Q: A proline sits on one strand of this site, in a short stretch it shares with a lysine, leucines and a valine. The target is the NLPA lipoprotein from Xylophilus ampelinus, possibly just one domain of it, and the binder is a nanobody.

Target sequence: MGLYSKRHKTLAAVPDGATVTLPSDPVNAARALNILAQVGWVQVKPGTDPLVVSERDVVSNPKRLKLVPLEAAQAPRSLDDADVAAIPRATSPSPTGCA

Starting nanobody: DVQLVESGGGLVQAGGSLRVSCAASGRTSSIKTMGWFRQAPGKEREFVAAILSFGGTTYYADSVKGRFTISRDSAKNTVYLQMNSLKPEDTAVYYCAAAPRYGLRSQFGPNFFNYWGQGTQVTVSS

Backbone model:
């Protein structure tokens, strides 16, 4: 899961009121909300299970971000219309990653 | 399987205010986006405002920004449109609309929405 933008080069350049898209499925939505919390854009209620975090658990949104869940069919165009998108990353298979 | 019922339309003088409401019933848990359209005689139905059930995100047509406010009472499955500083050009039938999906502003044409109310007349006299 990563944050992507066509419009902004750094996290600091993202303005207040920015539109941030995230996956609409519960698992990836929870991952996206945790990343937004890790970068300091939202706060999640203390004690919330990170695997089931939802928008109801967001207790602070100081940049007043417009959070928009998207279905996979909408994802190809999200960066044309949004400031930031939280998108699942493809994991790279690596022979050296054998455990 | 979703029904939308508008109320609160009426006659108001230019510069006045009016609040319209839309109550949703039926399978309301499937609703992700609710909004308002309007249609004046001889014109196409045009987007006015929308609100998402996620995070309370709102969108407005440029012609109503700063004058109209959409809000939602999730406990009652009801959305409101507070219309301030009304102009004769705001005269139209106002339709409530709902969709089982989220979207971005560029997607909010009539074809995005699956469920429609019967409309409520708003008339602004000069």

How do they meet?

A: All structures and outcomes here are computed predictions, and none has been checked by experiment. Numbering runs sequentially along each chain, without an antibody scheme.

The nanobody uses two loops. In CDR2, Leu52 rests on target Val68, and Phe54 lies against target Leu22, Glu55, Leu67 and that proline, Pro69. Binder Thr57 leans on target Lys66 and hydrogen-bonds to the Leu67 backbone, while binder Thr58 bonds to Lys66 through its own backbone. In CDR3, Tyr102 covers target Pro69, Leu104 meets target Val68 and Asp81, and Ser106 hydrogen-bonds to Asp81.

Q: Every swap is in the nanobody, and each design is compared with the current lead, initially the starting sequence. What do p.Tyr59Leu and p.Tyr102Met do?

A: The modelled interaction gets weaker. Tyr59 only grazes target Val68 in the starting design, while Tyr102 sits on Pro69. With both rings gone, no reliable binding arrangement emerges, so neither swap can be singled out.

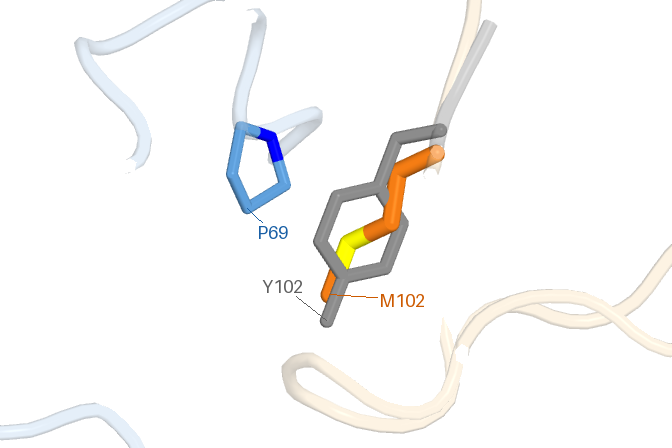
The p.Tyr102Met swap beside target Pro69, with the old side chain gray, the new one orange and the target blue. The close-ups each come from a single predicted structure, whose polar contacts are dashed; only those that persist from model to model count as bonds in the text.

Q: What about p.Leu52Met with p.Tyr102Arg?

A: This pair is predicted to be damaging. The model cannot place the variant with confidence. Leu52 and Tyr102 cover nonpolar target residues, Val68 and Pro69, which a flexible methionine and a charged arginine may suit less well.

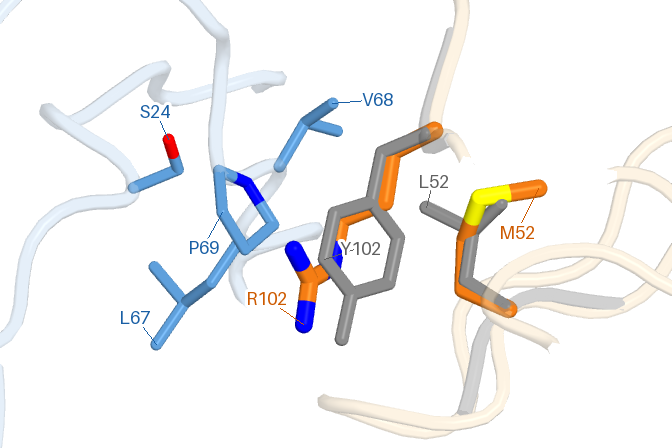
The p.Tyr102Arg and p.Leu52Met swaps, overlaid on the earlier pose, with target Ser24, Leu67, Val68 and Pro69.

Q: And p.Thr58Asp with p.Gln107Met?

A: The modelled interaction gets stronger, and this becomes the current lead. Asp58 keeps the backbone hydrogen bond to target Lys66 and adds a salt bridge to its positive side chain. In CDR3, Gln107 brushes target Gln74, whereas Met107 has no lasting contact. The charge pair is a plausible contributor, though the swaps arrive together.

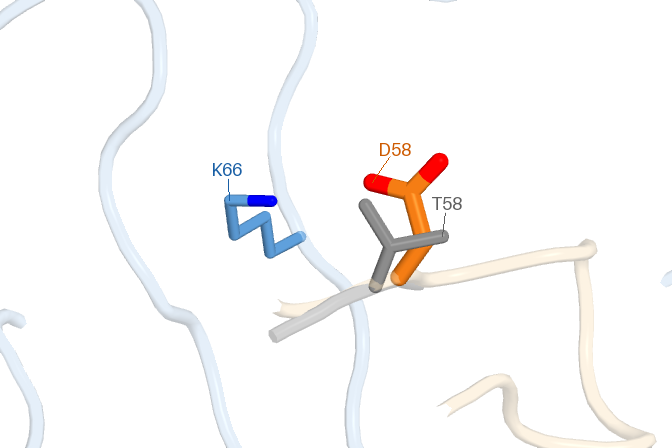
The p.Thr58Asp swap next to target Lys66.

Q: How does a design with p.Asp58Thr, p.Leu104Gly and p.Gly109Asp fare?

A: It is predicted to be severely damaging, and its position on the target is unresolved. In the current lead, Leu104 nestles against target Thr21, Val68, Leu70 and Asp81, and glycine has no side chain to fill that space. The design also removes the acid that pairs with target Lys66 and adds one at binder position 109, which has no steady contact in the lead.

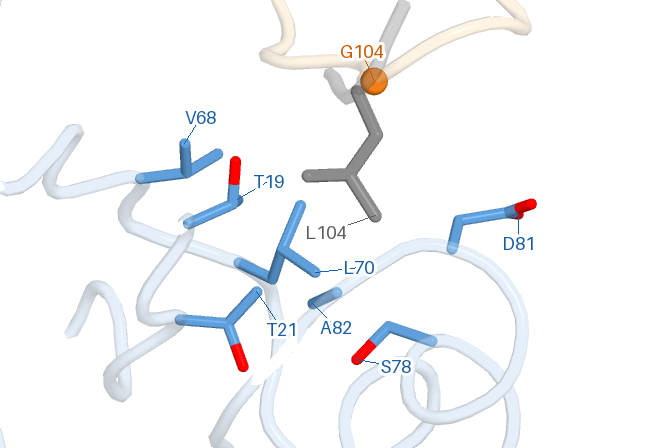
The p.Leu104Gly swap, overlaid on the earlier pose, among target Thr21, Val68, Leu70 and Asp81.

Q: What happens with p.Ser53Arg and p.Tyr102Phe?

A: The modelled interaction gets much weaker, with no dependable pose. Ser53 lies at the fringe of target Glu55, so arginine might seem a natural partner, and phenylalanine keeps a ring for Pro69. Arginine's bulk or the missing hydroxyl could matter, but the contacts do not explain the loss.

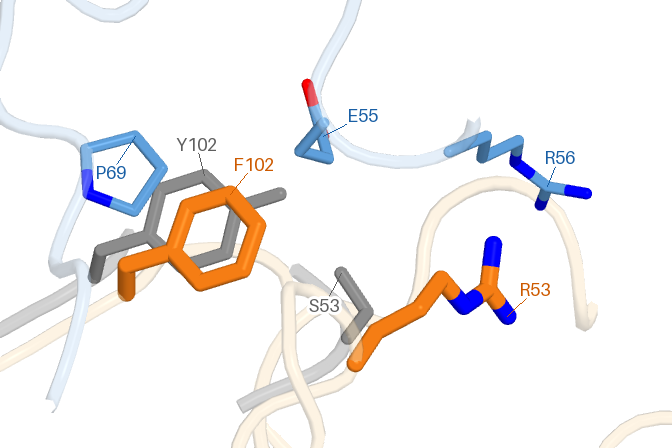
The p.Tyr102Phe and p.Ser53Arg swaps with target Glu55, Arg56 and Pro69.

Q: Take p.Gly55Leu, p.Thr57Trp and p.Leu104Gln together.

A: They are predicted to be strongly damaging, and no convincing complex forms. Binder Gly55 barely reaches target Glu55, but the other positions are well engaged. Tryptophan may crowd the place where Thr57 meets target Lys66 and Leu67, and glutamine brings a polar amide to Leu104's largely nonpolar contact.

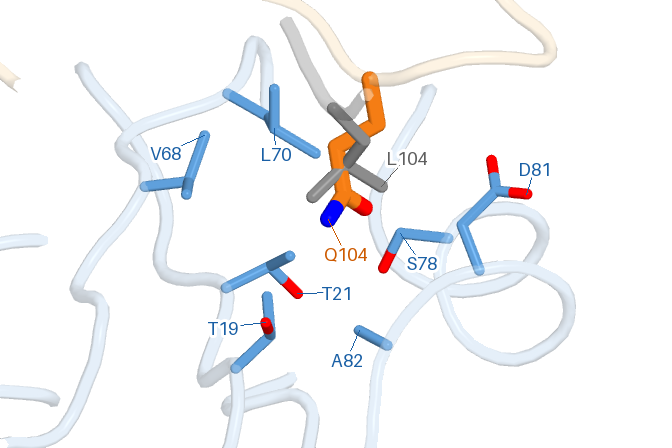
The p.Leu104Gln swap among target Thr21, Val68, Leu70 and Asp81.

Q: What of p.Thr57Tyr with p.Leu104Gly?

A: The modelled interaction is far weaker. A large ring replaces the compact threonine by target Lys66, while CDR3 loses the leucine that covers Val68. The placement is too uncertain to show which matters more.

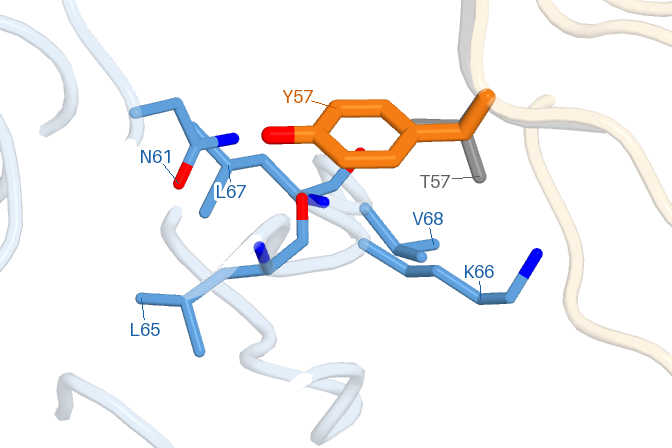
The p.Thr57Tyr swap, overlaid on the earlier pose, near target Lys66, Leu67 and Val68.

Q: And p.Asp58Thr, p.Pro100Gly and p.Leu104Gly?

A: Heavy damage is predicted, again without a trustworthy pose. Binder Pro100 makes no steady contact, though glycine there could loosen CDR3. Removing the Leu104 side chain is common to several large losses, which suggests that its packing matters.

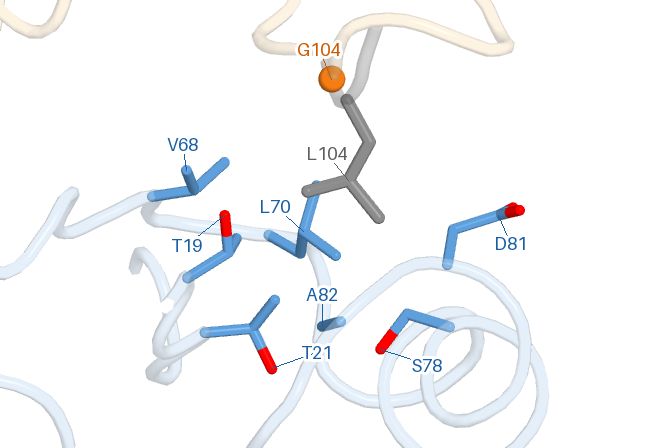
The p.Leu104Gly swap, overlaid on the earlier pose, with target residues including Thr21, Val68 and Leu70.

Q: How about p.Thr57Tyr with p.Leu104Val?

A: The modelled interaction gets weaker. Tyr57 keeps the hydrogen bond to the target's Leu67 backbone and lies along Lys66, Leu67 and Val68, so a ring can fit there. The shorter Val104 holds target Val68 and Asp81 but misses Thr21 and Leu70. Binder Phe54 also leaves target Leu22, Leu67 and Pro69 and meets Arg56. The lost nonpolar packing probably outweighs the additions.

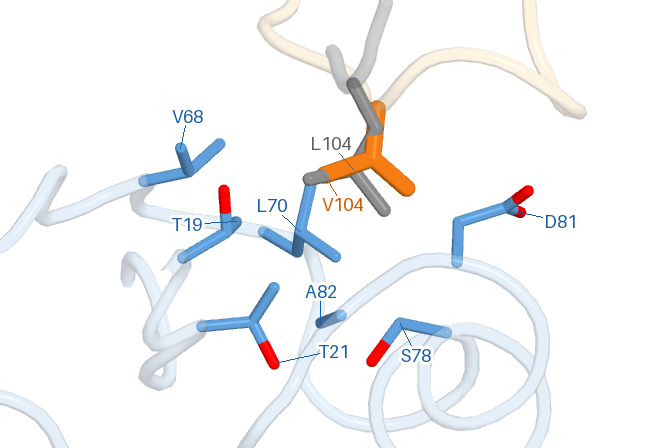
The p.Leu104Val swap with target Thr21, Val68, Leu70 and Asp81.

Q: What comes of p.Leu52Val, p.Ser53Lys and p.Thr57Ala?

A: This CDR2 combination is predicted to be very damaging, and the model finds no settled fit. Valine shortens the side chain resting on target Val68, and alanine removes the hydroxyl available to the Leu67 backbone. As with arginine earlier, placing a positive residue near target Glu55 is not enough to carry the design.

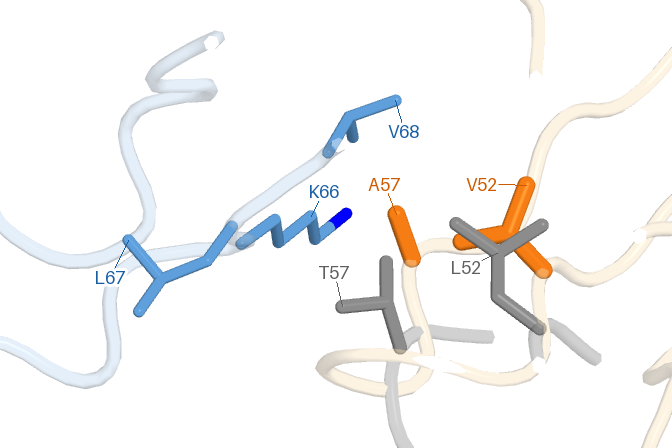
The p.Thr57Ala and p.Leu52Val swaps beside target Lys66, Leu67 and Val68.

Q: Consider p.Phe54Ser, p.Gly55Phe and p.Tyr59Phe.

A: These are predicted to be advantageous, and all join the current lead. In effect, the CDR2 ring moves one position along. Phe55 takes over the patch of target Leu22, Glu55, Leu67 and Pro69, reaches Leu33 as well, and hydrogen-bonds to Glu55 through its backbone. Ser54 stays against Pro69 and adds its own hydrogen bond to Glu55.

Binder Phe59 now leans on target Lys66, and binder Thr57 settles against Leu67. Pairing a ring for the leucines with a hydroxyl for the glutamate makes chemical sense, but the credit belongs to the whole set.

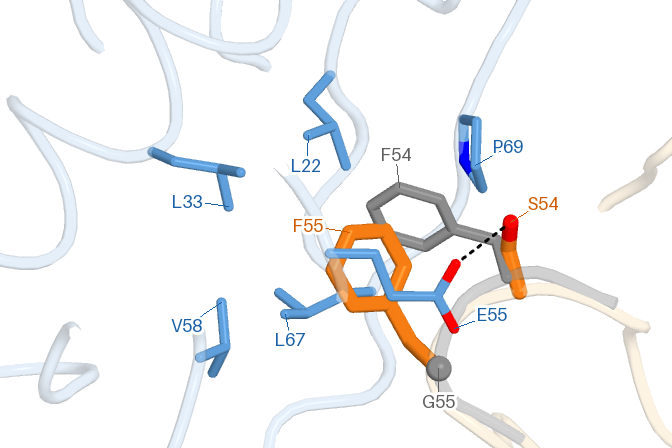
The p.Phe54Ser and p.Gly55Phe swaps with target Leu22, Leu33, Glu55, Leu67 and Pro69.

Q: What follows from p.Ser54Phe, p.Phe59Tyr and p.Leu104Gly?

A: The modelled interaction weakens sharply, leaving no credible pose. The swaps remove the serine that bonds to target Glu55, add a hydroxyl to the ring by Lys66, and strip away the leucine against Thr21, Val68 and Asp81.

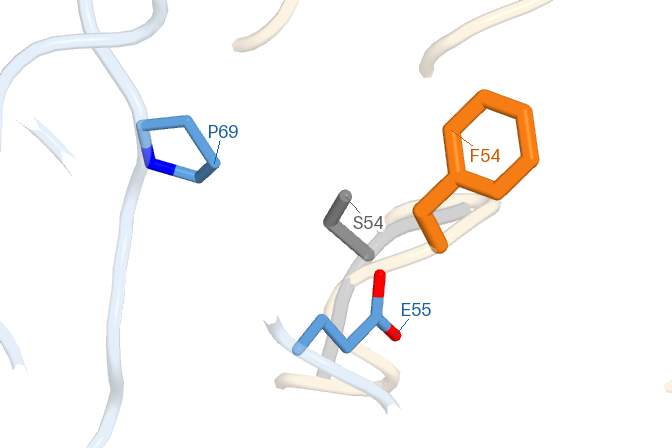
The p.Ser54Phe swap, overlaid on the earlier pose, beside target Glu55 and Pro69.

Q: And p.Ser54Phe with p.Asp58Thr?

A: The prediction is that they are damaging. Phe54 trades the serine's hydrogen bond for its old place on target Leu22, Glu55, Leu67 and Pro69. Binder Phe55 loses Leu22, Leu33 and Pro69 and meets Val58, so the rings seem to compete for one patch. Thr58 keeps the backbone bond to target Lys66 without the salt bridge. New contacts of binder Phe59 with Val68 and binder Leu104 with Ser78 do not compensate.

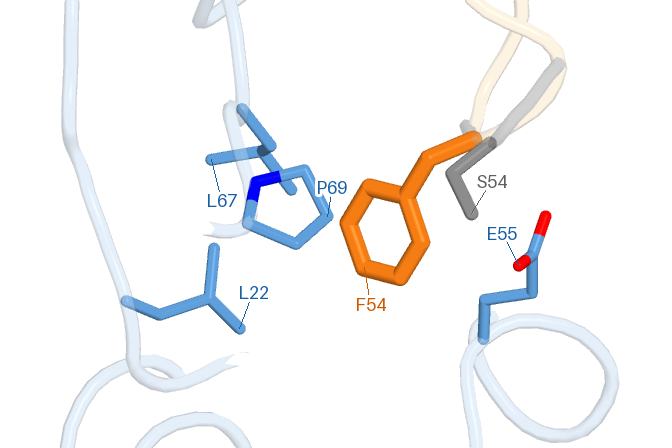
The p.Ser54Phe swap against target Leu22, Glu55, Leu67 and Pro69.

Q: What about p.Thr33Gly with p.Asp58Thr?

A: They are predicted to be tolerated, scarcely changing the outcome, and the current lead stays, Asp58 included. Binder position 33, in CDR1, has no steady contact either way. Thr58 again keeps only the backbone bond to target Lys66. The salt bridge thus looks dispensable in this setting, which points to Phe54 as the likelier problem in the previous design.

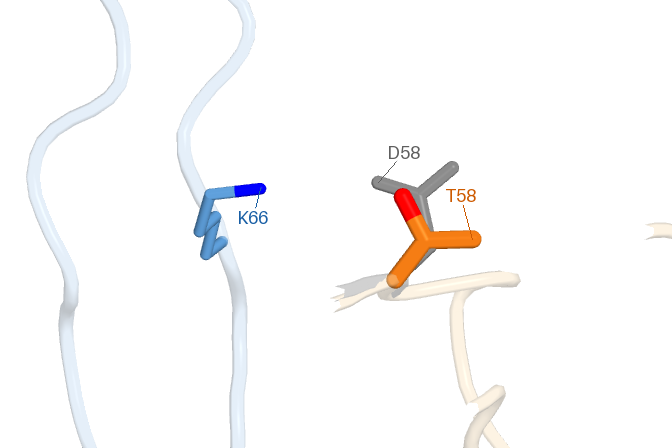
The p.Asp58Thr swap next to target Lys66.

Q: How do p.Phe59Leu and p.Leu104His fare?

A: The modelled interaction becomes much weaker, and the nanobody's placement is uncertain. Leucine removes the flat ring lying on target Lys66, while histidine puts a polar ring where Leu104 meets Thr21, Val68 and Asp81. Either could be a poor match.

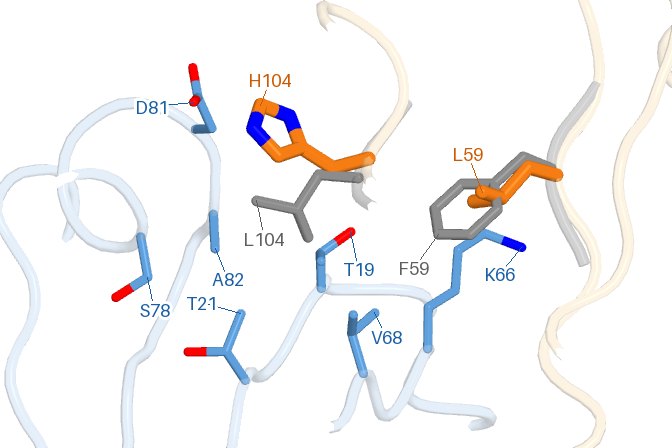
The p.Leu104His and p.Phe59Leu swaps, overlaid on the earlier pose, with target Thr21, Lys66, Val68 and Asp81.

Q: And p.Ser54Asp, p.Tyr102Ile and p.Leu104Tyr?

A: That set is predicted to be highly damaging. Asp54 still touches target Pro69 but puts a negative charge beside Glu55, where serine offers a hydrogen bond. Ile102 merely skims Val68, Pro69 and Leu70, losing tyrosine's hold on the proline. Tyr104 meets Val68, Leu70 and Asp81 but leaves Thr21.

Nearby, binder Ser106 loses its bond to target Asp81. Binder Arg105 gains contact with Thr19 and a bond to the Asp81 backbone, but comes close to target Arg7. Charge repulsion in both loops probably contributes.

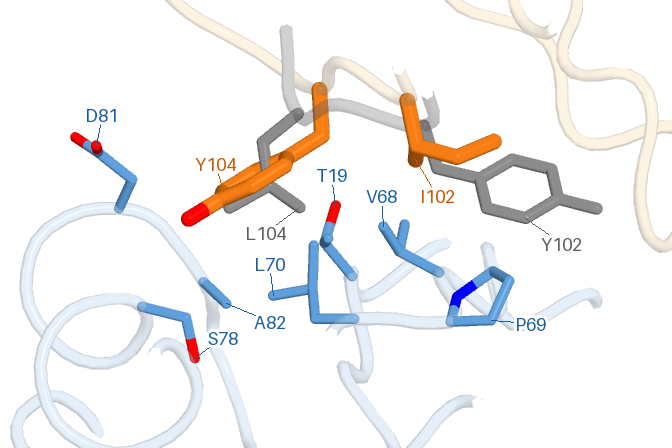
The p.Leu104Tyr and p.Tyr102Ile swaps with target Val68, Pro69, Leu70 and Asp81.

Q: What do p.Thr57Ser and p.Leu104Phe do?

A: The modelled interaction gets stronger, making this the current lead. Phe104 keeps leucine's contacts with target Thr21, Val68 and Asp81 and extends to Thr19, Ser78 and Ala82. Binder Ser106 now also rests against Asp81. Ser57 gives up packing on target Leu67 but keeps its hydrogen bond to that backbone and its contact with Lys66, while binder Asp58 loses its backbone bond to Lys66. A broad nonpolar ring filling the space between strands and helix is the likely benefit, although serine's share cannot be separated.

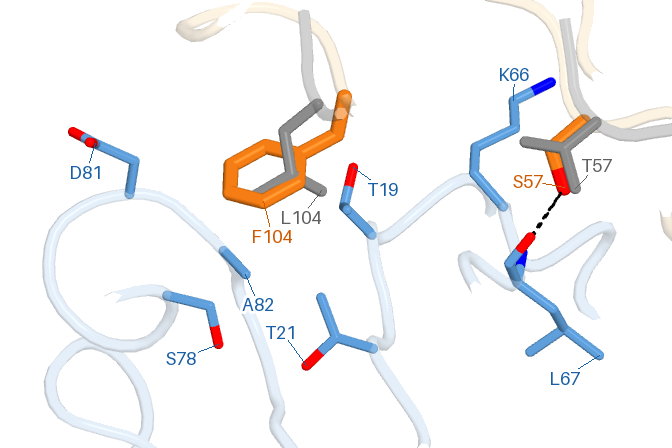
The p.Leu104Phe and p.Thr57Ser swaps with target Thr19, Thr21, Lys66, Leu67, Ser78, Asp81 and Ala82.

Q: What about p.Phe55Trp with p.Tyr102Met?

A: The modelled interaction gets far weaker. Trp55 touches the same target residues as phenylalanine but loses the backbone bond to Glu55, and binder Ser54 loses both Glu55 and Pro69. Met102 stays on Pro69, and binder Asp58 regains its backbone bond to Lys66. The larger ring may nudge CDR2 out of place, though methionine could also contribute.

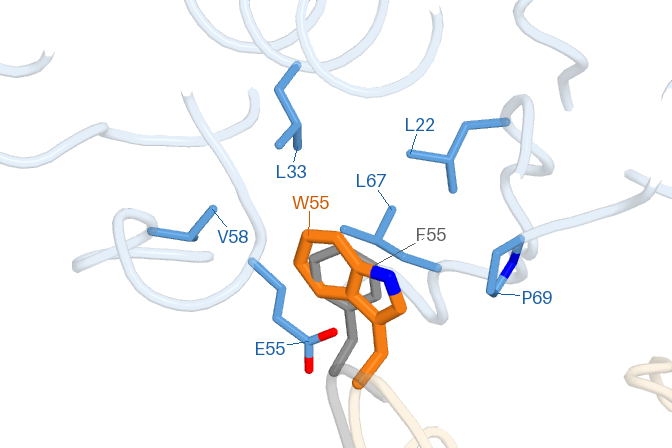
The p.Phe55Trp swap with target Leu22, Leu33, Glu55, Leu67 and Pro69.

Q: Which design comes out best overall?

A: The one that adds p.Thr57Ser and p.Leu104Phe, carrying forward p.Phe54Ser, p.Gly55Phe, p.Thr58Asp, p.Tyr59Phe and p.Gln107Met. Its modelled interaction is much stronger than the starting design's, though confidence in the interface is only moderate.

Final nanobody: DVQLVESGGGLVQAGGSLRVSCAASGRTSSIKTMGWFRQAPGKEREFVAAILSSFGSDFYADSVKGRFTISRDSAKNTVYLQMNSLKPEDTAVYYCAAAPRYGFRSMFGPNFFNYWGQGTQVTVSS

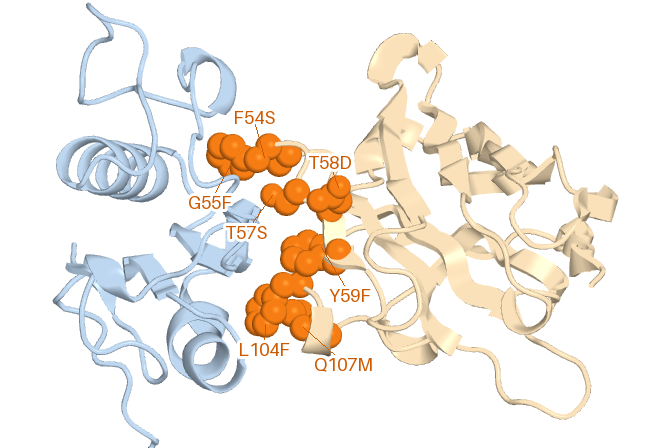
The final complex, with the target pale blue, the binder pale orange and side chains that differ from the start as orange spheres.

Q: What does this target want from a binder?

A: The predictions favor two phenylalanine anchors: binder Phe55 on target Leu22, Leu33, Leu67 and Pro69, and binder Phe104 between target Thr21, Val68 and the Ser78 to Ala82 region. Around them, they favor small hydroxyl-bearing residues, with Ser54 for target Glu55, Ser57 for the Leu67 backbone and Ser106 for Asp81. Binder Leu52 and Tyr102 are best kept over target Val68 and Pro69. Binder Phe59 and Asp58 suit target Lys66, though the salt bridge appears optional.

Since the swaps come in groups, the warnings are inferences. The predictions disfavor a small or polar residue at binder position 104, a long positive one at 53, an acid or a competing ring at 54, bulky rings at 57 and tryptophan at 55.